The site on this Flavobacteriales YopX domain-containing protein posed a mixed chemical problem. Its loops carried aromatic and aliphatic side chains among charged groups, so an antibody had to cover greasy surface without stranding polar atoms. All structures and binding effects here were predicted by a model, and none should be taken as an experimental result.

Target: MKSIWTANYENNAIKIINTWFDGEPLYVNNDLQDKKFGLVSSNLTGHIINSKNEKEHIKATIFGWFKVDCILFISDKKIELTKEK

Starting antibody Fv: VH: QVQLQESGPGLVKPSETLSLTCTVSGGLTSNSLYSWIRQPPGKGLEWIGYITYSGRANYNPSLKSRVTISVDTAKNQFSLNLNSVTAADTAVYYCARYYRGDADDDDDDDDLVVWGQGTPVTVSS VL: DIVMTQSPLSLPVTPGEPASMSCRSSQSLVVVLGINALDWYLQKPGQSPQLLIYLASNRFSGVSDRFSGSGSGTNFTLKISRVEAEDVGVYYCMQPRQNLFTFGPGTKVDIK

In silico complex, binder last:
């Protein structure tokens, strides 16, 4: 079982997965950029390349006990995620 | 609902190994943590460690050198071995299951955190 | 290692009156804005511990709304708005961060 969150930002596809106990990967355009594991929280970092060919930093947090949720920031701006499952 | 039951000897000699088993009604699930916790007489709770369904374990650093937790999914059990016991290991030992996941979907909230009744273990001093 | 402390260690209460107890951690328990990894348990006499509050302020299913949790960072409070006889027991705070569980020493609540 797993939870999956996605976003599109500046033509970058972002995917974050919670796999219970096999880690929490962050994918950008299908490339793995970070993978962590935390019982109550995991902090993931990465980047995208924007339309001006500039690097923007990703910070994502997966958190929770009985219901797991995710919050995503890019360049310190909150980005809305879609929960796929 | 889901029930956890500790079993094992109530008396263990110093320097020997304490062995306990927790049986989980309905079986082990891949989305849960399985923990051992103990409580010395008149004292507070001390977490010993956990194991996942797949066998990944984490231990309290103060006990790590003496403790092993294992899982047997075919028998619906997980177990505790604590080596080289002393009187300080006298306690009530609890097993517990912690669900992790999406509890908002059709879950019975009573099953999210379940503790066994506890089993007293005395290390003869 | 995260050290948990609680005060008071003993809390005599009168039924019908409010009660309050504190939990302190040696390190911040902030997970993300507004979310703190701090749980509260009650162990009634002769029973296994039961979860009351998770992530500092969320009441667990079936827990009376007389119980409320608050606080952030390193300082946390559990309040009982009107104490009842069934509230007697030992209240433990616990942090589950970093794949390690750490309990506080407990606050023993007794009727005066």
């Amino acid at each position: 079982m797993k939870s999956i969150w996605t976003a599109n930002y500046e033509n970058n596809a972002i995917k974050i997965i919670n796999t219970w106990f096999d880690g929490e990967p962050l994918y950008v355009n299908n490339d793995l950029q970070d993978k962590k594991f935390g019982l109550v929280s995991s902090n993931l970092t990465g980047h995208i390349i924007n339309s001006k060919n500039e690097k923007e930093h990703i910070k994502a947090t997966i958190f929770g006990w009985f219901k797991v949720d995710c919050i995503l920031f890019i360049s310190d701006k909150k980005i809305e995620l879609t929960k796929e499952k | 609902q889901v029930q956890l039951q500790e079993s094992g000897p109530g008396l263990v000699k110093p320097s020997e190994t304490l062995s306990l088993t927790c049986t989980v009604s309905g079986g082990l699930t891949s989305n849960s943590l399985y923990s051992w916790i103990r409580q010395p007489p008149g004292k507070g709770l001390e977490w010993i460690g956990y194991i996942t369904y797949s066998g990944r374990a984490n231990y309290n650093p103060s006990l790590k050198s003496r403790v092993t937790i294992s899982v047997d999914t075919a028998k619906n059990q997980f177990s505790l071995n604590l080596n080289s016991v002393t009187a300080a290991d006298t306690a009530v030992y609890y097993c517990a299951r912690y669900y992790r996941g999406d509890a908002d979907d059709d879950d019975d909230d009573d099953d999210l955190v379940v503790w066994g009744q506890g089993t007293p273990v005395t290390v003869s001093s | 290692d995260i050290v948990m402390t609680q005060s008071p260690l003993s809390l005599p209460v009168t039924p019908g009156e409010p009660a309050s107890m504190s939990c302190r951690s040696s390190q911040s328990l902030v997970v993300v804005l507004g979310i703190n990894a701090l749980d509260w348990y009650l162990q009634k006499p002769g029973q296994s511990p039961q979860l009351l509050i998770y992530l500092a302020s969320n009441r667990f299913s079936g827990v009376s709304d007389r119980f409320s949790g608050s606080g952030s960072g390193t300082n946390f409070t559990l309040k009982i708005s009107r104490v009842e006889a069934e509230d007697v027991g030992v209240y433990y705070c616990m942090q589950p961060r970093q794949n390690l569980f750490t309990f506080g020493p407990g606050t023993k609540v007794d009727i005066k």

Numbering runs sequentially along each chain. Antibody residues are marked heavy-chain or light-chain, and unmarked residues belong to the target. Each round was compared with the parent, the best design so far, and its replacements were carried forward only if it became the new parent.

## Round 1

Heavy-chain D102E+A103V changed a CDR-H3 aspartate salt-bridged to K83 and an alanine without steady contact. Predicted binding was essentially unchanged. Glutamate kept the bridge and valine only grazed F66, so the chemistry had hardly moved.

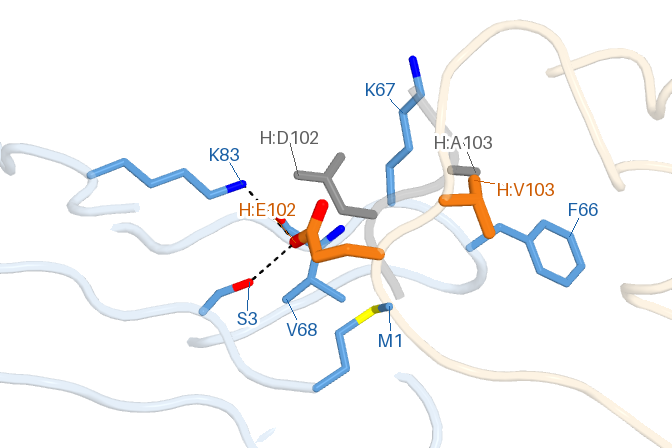
Heavy-chain D102E+A103V near K83 and F66, with old side chains gray, new ones orange and target residues blue. Throughout, dashed lines are the polar contacts of just the one model drawn; the description keeps to bonds found in a majority of the models.

## Round 2

Heavy-chain R100Q+G101Y came with light-chain F60Y. The arginine had salt-bridged E24, bonded to the G38 and L39 backbone and packed on W20, L39 and V68. The glycine had brushed W20 and W65 through V68, and the phenylalanine had touched F66.

A predicted gain made this the parent. Glutamine hydrogen-bonded to N18 and lay against W20, F21, F66 and V68. Heavy-chain Y101 packed on F66 and K67 and paired backbones with F66, plausibly anchoring CDR-H3, while light-chain Y60 lost contact. No replacement could be credited alone.

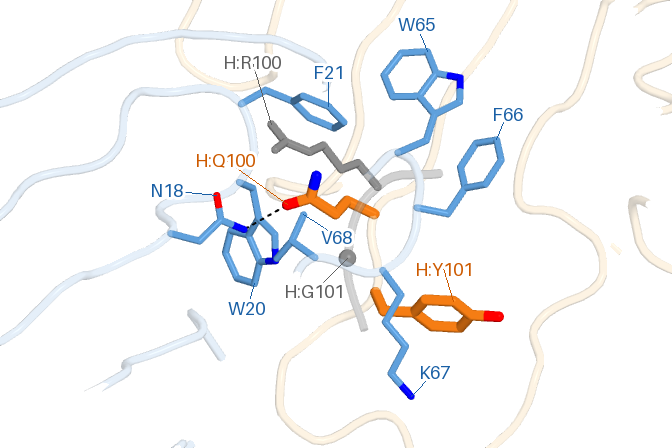
Heavy-chain R100Q+G101Y among N18, W20, F21, F66 and K67.

## Round 3

Heavy-chain Y50F+R56E+Y101N joined light-chain Y54E. The CDR-H2 pair had covered F37, with the tyrosine also on L39; the other tyrosines had rested on F66. The outcome was a predicted loss. F37 was uncovered, and asparagine kept the F66 backbone bond without the packing, suggesting that reduced burial hurt.

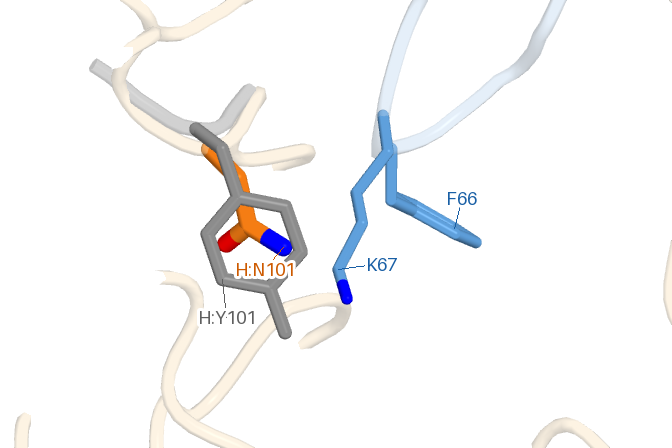
Heavy-chain Y101N beside F66 and K67.

## Round 4

Heavy-chain D102Y+V113M and light-chain P96W enlarged residues touching M1 and W20, F66, and V40 and W65, respectively. A large predicted loss followed. Tyrosine reached S3, W5 and N18, and tryptophan added G64, but the pose shifted and heavy-chain S54 lost its bond to D22. The bulk probably displaced a better fit.

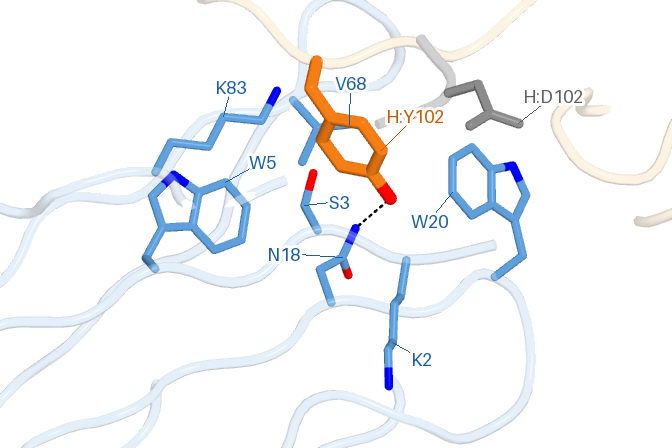
Heavy-chain D102Y near W5, N18 and W20, with the old binder laid onto the new pose.

## Round 5

Heavy-chain S32I+L112A accompanied light-chain D39N+F101D. Serine had grazed F21, leucine had packed on F66, aspartate had hydrogen-bonded to W65, and phenylalanine had covered L39 and W65. The predicted loss was large, and no reliable pose emerged. Placing charge against hydrophobic L39 and W65 was one possible, unconfirmed cause.

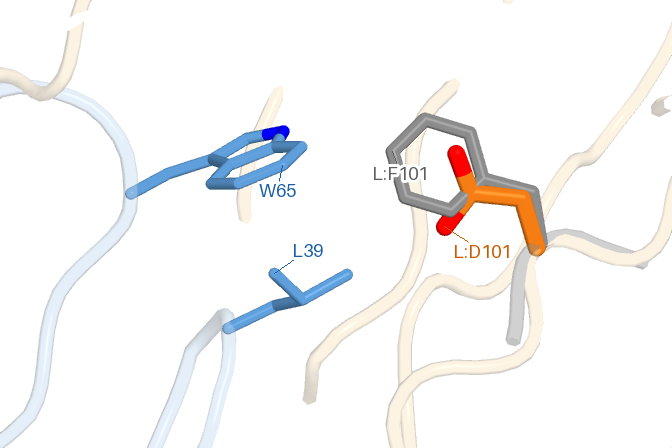
Light-chain F101D near L39 and W65, with the variant laid onto the earlier design's pose.

## Round 6

Heavy-chain Q100R+V113N replaced the glutamine bonded to N18 and a valine on F66. This brought a predicted loss. Arginine bonded to the L39 and G64 backbone but gave up N18, F21 and F66, while asparagine stayed on F66. Heavy-chain Y101 lost its W20 bond, so the loop may have accommodated arginine poorly in this parent.

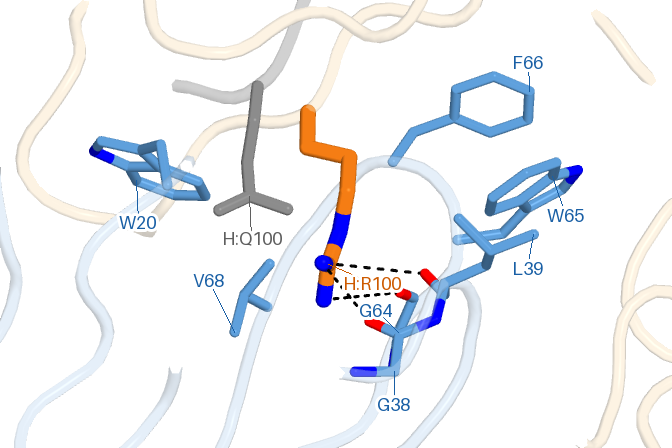
Heavy-chain Q100R near W20, L39, G64 and V68.

## Round 7

Heavy-chain L33K+Y99V+V113A came with light-chain V31L. Leucine had packed on F21 and L39, tyrosine had skimmed F66, and the valines had touched F66 and the S41/F63 surface, respectively. Together they gave a large predicted loss. Lysine left F21 and the new leucine made only glancing contacts, suggesting poorer hydrophobic fit in both chains.

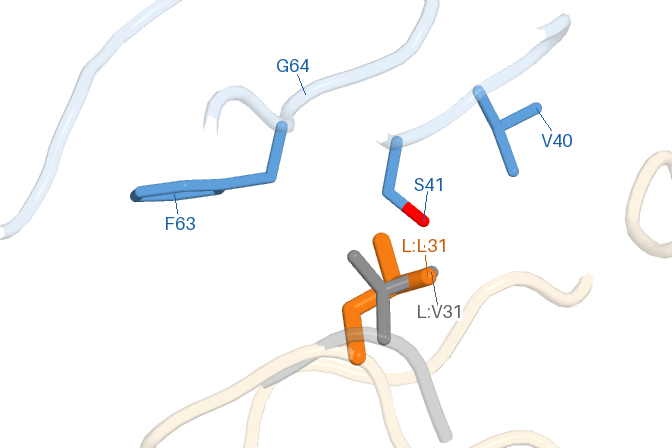
Light-chain V31L beside V40, S41 and F63.

## Round 8

Heavy-chain Y101Q and light-chain V32P replaced the tyrosine on F66 and K67 and a CDR-L1 valine on T61 and F63. The pair earned a predicted gain and became the parent. Glutamine paired backbones with both F66 and V68, while proline settled on S41 and N43, bonding to S41 through its backbone. Extended backbone pairing or a stiffer CDR-L1 could have been responsible.

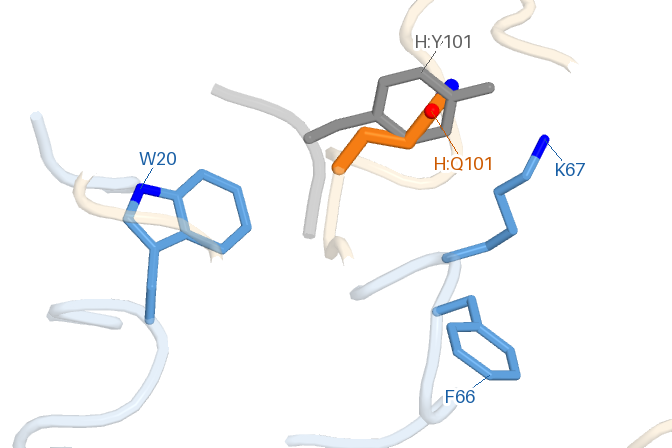
Heavy-chain Y101Q near W20, F66 and K67.

## Round 9

Heavy-chain Y50E+A103P joined light-chain Y54K+F101I. The tyrosines had packed on L39 and F66, respectively, and phenylalanine on L39 and W65; alanine had paired backbones with V68. A large predicted loss left no trustworthy pose. Proline lacks an amide hydrogen and might have broken that pairing, but charges replacing aromatic rings were equally suspect.

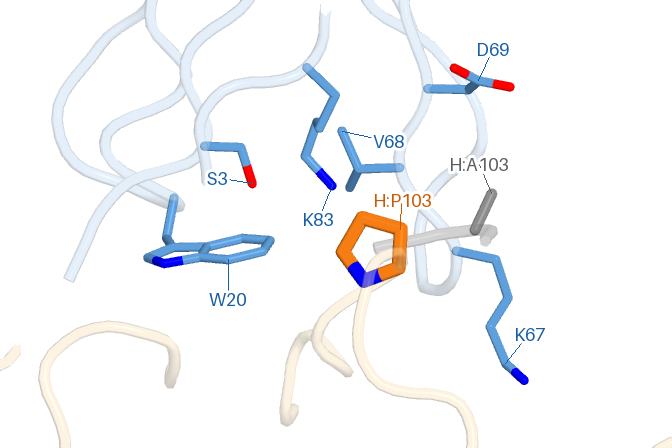
Heavy-chain A103P near K67, V68 and D69, with the variant laid onto the earlier design's pose.

## Round 10

Heavy-chain S30D and light-chain F101S changed a serine skimming M1 and W20 and the CDR-L3 ring on L39 and W65. The model returned a large predicted loss. Aspartate met W20, the new serine made no steady contact, and heavy-chain Q101 lost its V68 pairing. Removing the ring probably left a hydrophobic gap, though aspartate may have contributed.

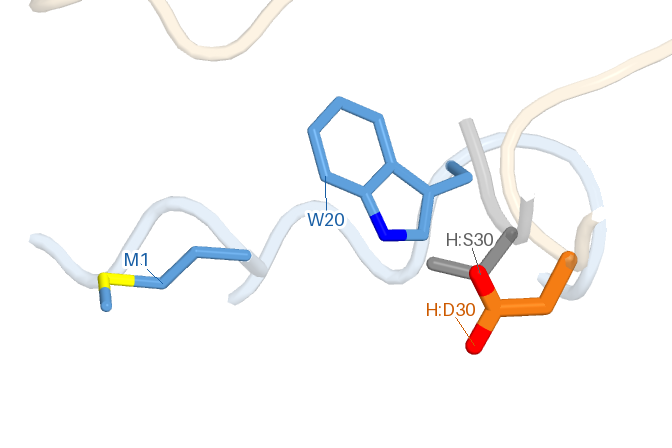
Heavy-chain S30D beside M1 and W20.

## Round 11

Heavy-chain N31Y+T52S+Y99H accompanied light-chain P32N. The heavy-chain residues had touched W20, F21 and D22, and (faintly) F66, respectively; proline had rested on S41 and N43. The result was a predicted loss. The heavy-chain contacts persisted and asparagine hydrogen-bonded to S41 and N43, but light-chain L33 left T61 and I71. The polar bonds perhaps failed to repay that packing.

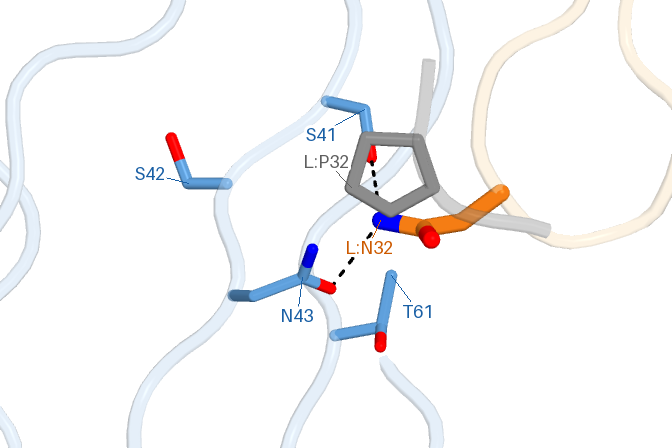
Light-chain P32N near S41, N43 and T61.

## Round 12

Heavy-chain Y99H+V113N altered residues that grazed and packed on F66, respectively. Neither a gain nor a loss was predicted. Both kept those contacts, suggesting that these positions tolerated similarly sized polar side chains.

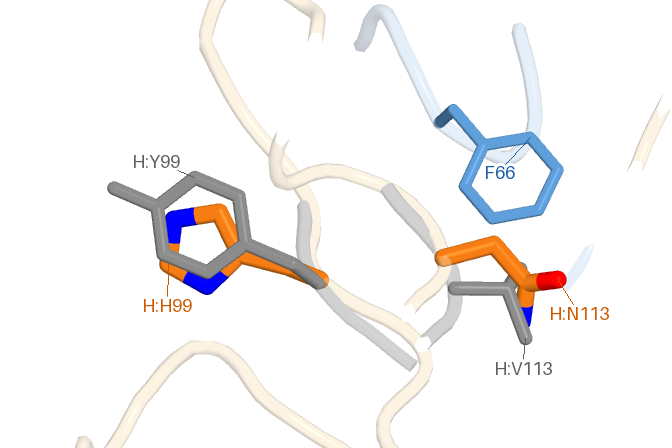
Heavy-chain Y99H+V113N beside F66.

## Round 13

Heavy-chain S32Y+V113A replaced the serine brushing F21 and the valine on F66. The predicted loss was large. Tyrosine still barely reached F21, while alanine lost F66 and heavy-chain L112 left K67. Weaker CDR-H3 packing or a crowded CDR-H1 might explain it, though the contact changes were modest for such a drop.

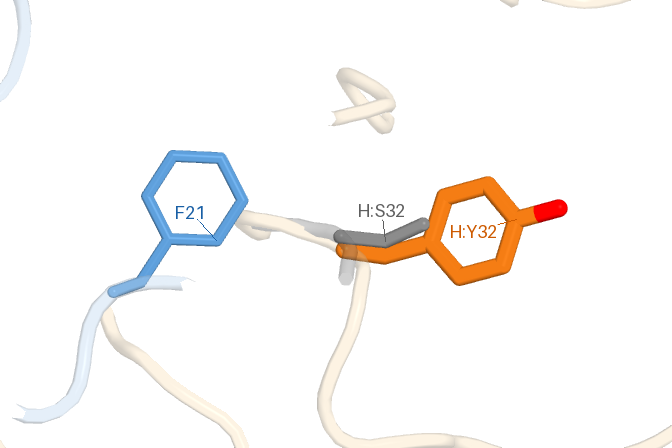
Heavy-chain S32Y beside F21.

## Round 14

Heavy-chain L33V+D102N came with light-chain P32S+D39S. Leucine had covered F21 and L39, and proline S41 and N43; the heavy-chain aspartate had salt-bridged K83, and the light-chain one had bonded to W65. A large predicted loss resulted. Valine fell short of L39, asparagine reduced the bridge to a hydrogen bond, and light-chain S39 lost the W65 bond. These losses probably outweighed a new bond to N43.

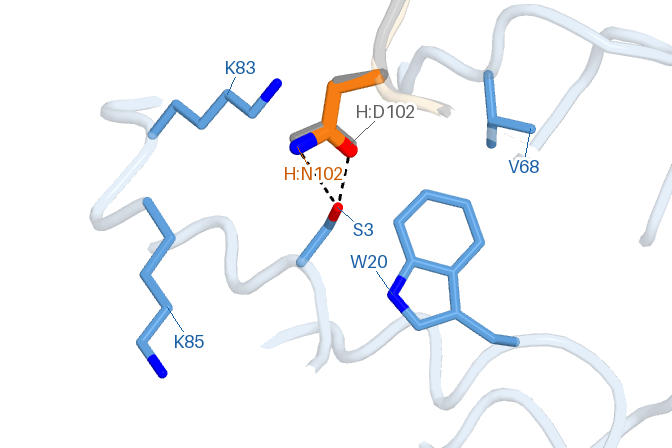
Heavy-chain D102N near S3, W20 and K83.

## Round 15

Heavy-chain N31Q+Y99H+Q100R+V113N changed the asparagine on W20, both F66 neighbours from round 12, and the glutamine on W20, F21 and V68. With a predicted gain, this became the parent. Arginine retained that packing and the W65 backbone bond, adding bonds to the W20 and L39 backbone; the other replacements kept their contacts.

Since heavy-chain Y99H+V113N had been neutral, arginine or the new glutamine likely mattered. The contrast with round 6 suggested that arginine's value depended on its neighbours.

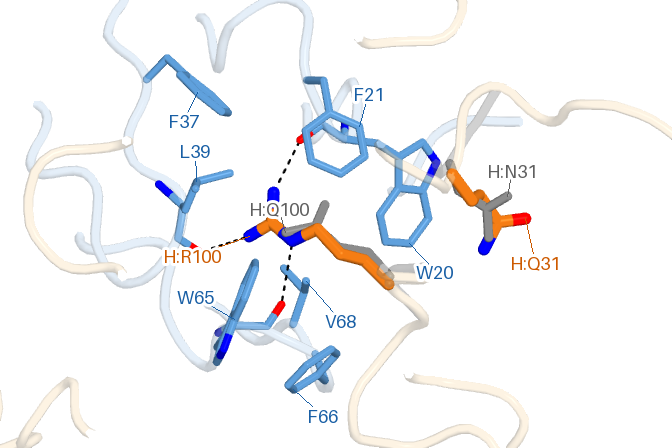
Heavy-chain Q100R+N31Q near W20, F21, L39 and W65.

## Round 16

Light-chain V31Y+L55S+F101G replaced residues packed on V40 and S41, G64 and W65, and L39 and W65, respectively. They produced a large predicted loss. Tyrosine reached F63 and G64, but serine and glycine made no steady contact, probably leaving W65 poorly enclosed.

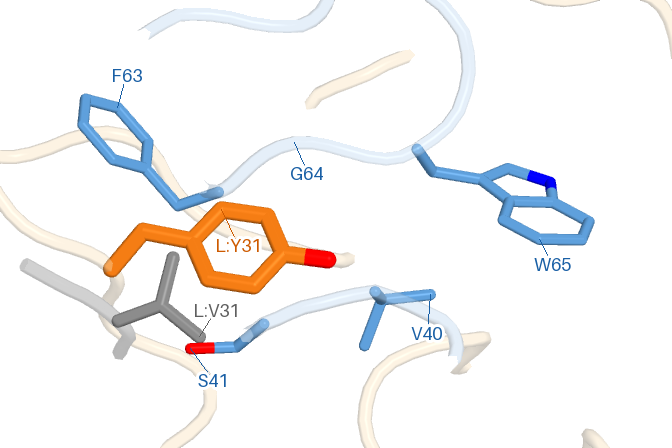
Light-chain V31Y near V40, F63 and G64, with the old binder laid onto the new pose.

## Round 17

Heavy-chain Q31D+Q101G and light-chain P32F changed residues resting on W20, K67 and N43, respectively. The outcome was a large predicted loss. Aspartate stayed on W20, and glycine kept the backbone pairing without the K67 packing. Phenylalanine took over F63 as light-chain L33 left it. Greater CDR-H3 flexibility or a rearranged CDR-L1 may have been the cost.

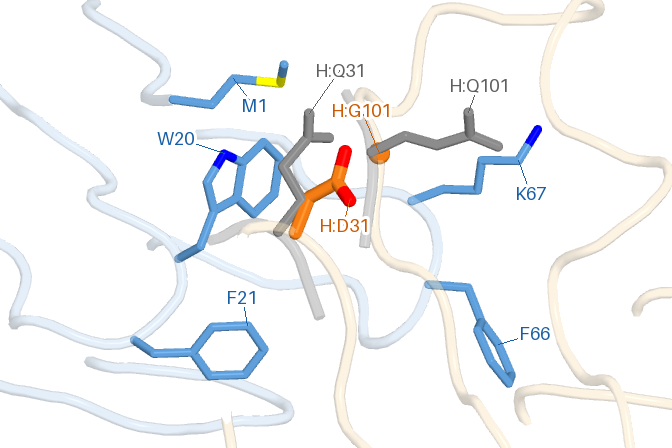
Heavy-chain Q101G+Q31D near W20, F66 and K67.

## What the predictions favor

The round 15 design was the best overall, with a confidently modelled interface and a large predicted gain over the start. It carried heavy-chain N31Q+Y99H+G101Q+V113N and light-chain V32P+F60Y, with heavy-chain R100 restored.

Final design: VH: QVQLQESGPGLVKPSETLSLTCTVSGGLTSQSLYSWIRQPPGKGLEWIGYITYSGRANYNPSLKSRVTISVDTAKNQFSLNLNSVTAADTAVYYCARYHRQDADDDDDDDDLNVWGQGTPVTVSS VL: DIVMTQSPLSLPVTPGEPASMSCRSSQSLVVPLGINALDWYLQKPGQSPQLLIYLASNRYSGVSDRFSGSGSGTNFTLKISRVEAEDVGVYYCMQPRQNLFTFGPGTKVDIK

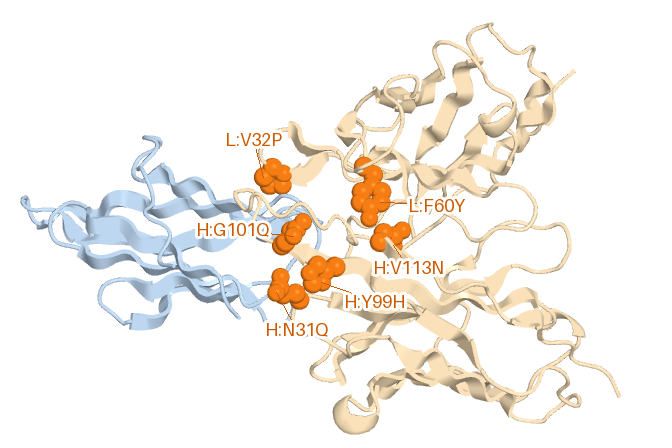
The final complex, with the target pale blue, the binder pale orange and side chains differing from the start as orange spheres.

The predictions favored hydrophobic cover for F21, L39, V40, W65 and F66, supplied by heavy-chain L33, Y50, Y98 and L112 and light-chain V31, Y54, L55, P96 and F101. Polar partners surrounded it: light-chain D39 for W65, heavy-chain S54 and R56 for D22, and acidic heavy-chain D102 for K83. Heavy-chain Q101 and A103 paired with the backbone at F66 and V68, heavy-chain R100 donated bonds to the target backbone, and light-chain P32 lay against N43.

Although combined replacements left individual blame uncertain, the predictions argued against charging or shrinking the hydrophobic contacts, or adding bulk that shifted the pose. Above all, they favored keeping the aromatic ring of light-chain F101 on L39 and W65, since every round that removed it brought a large predicted loss.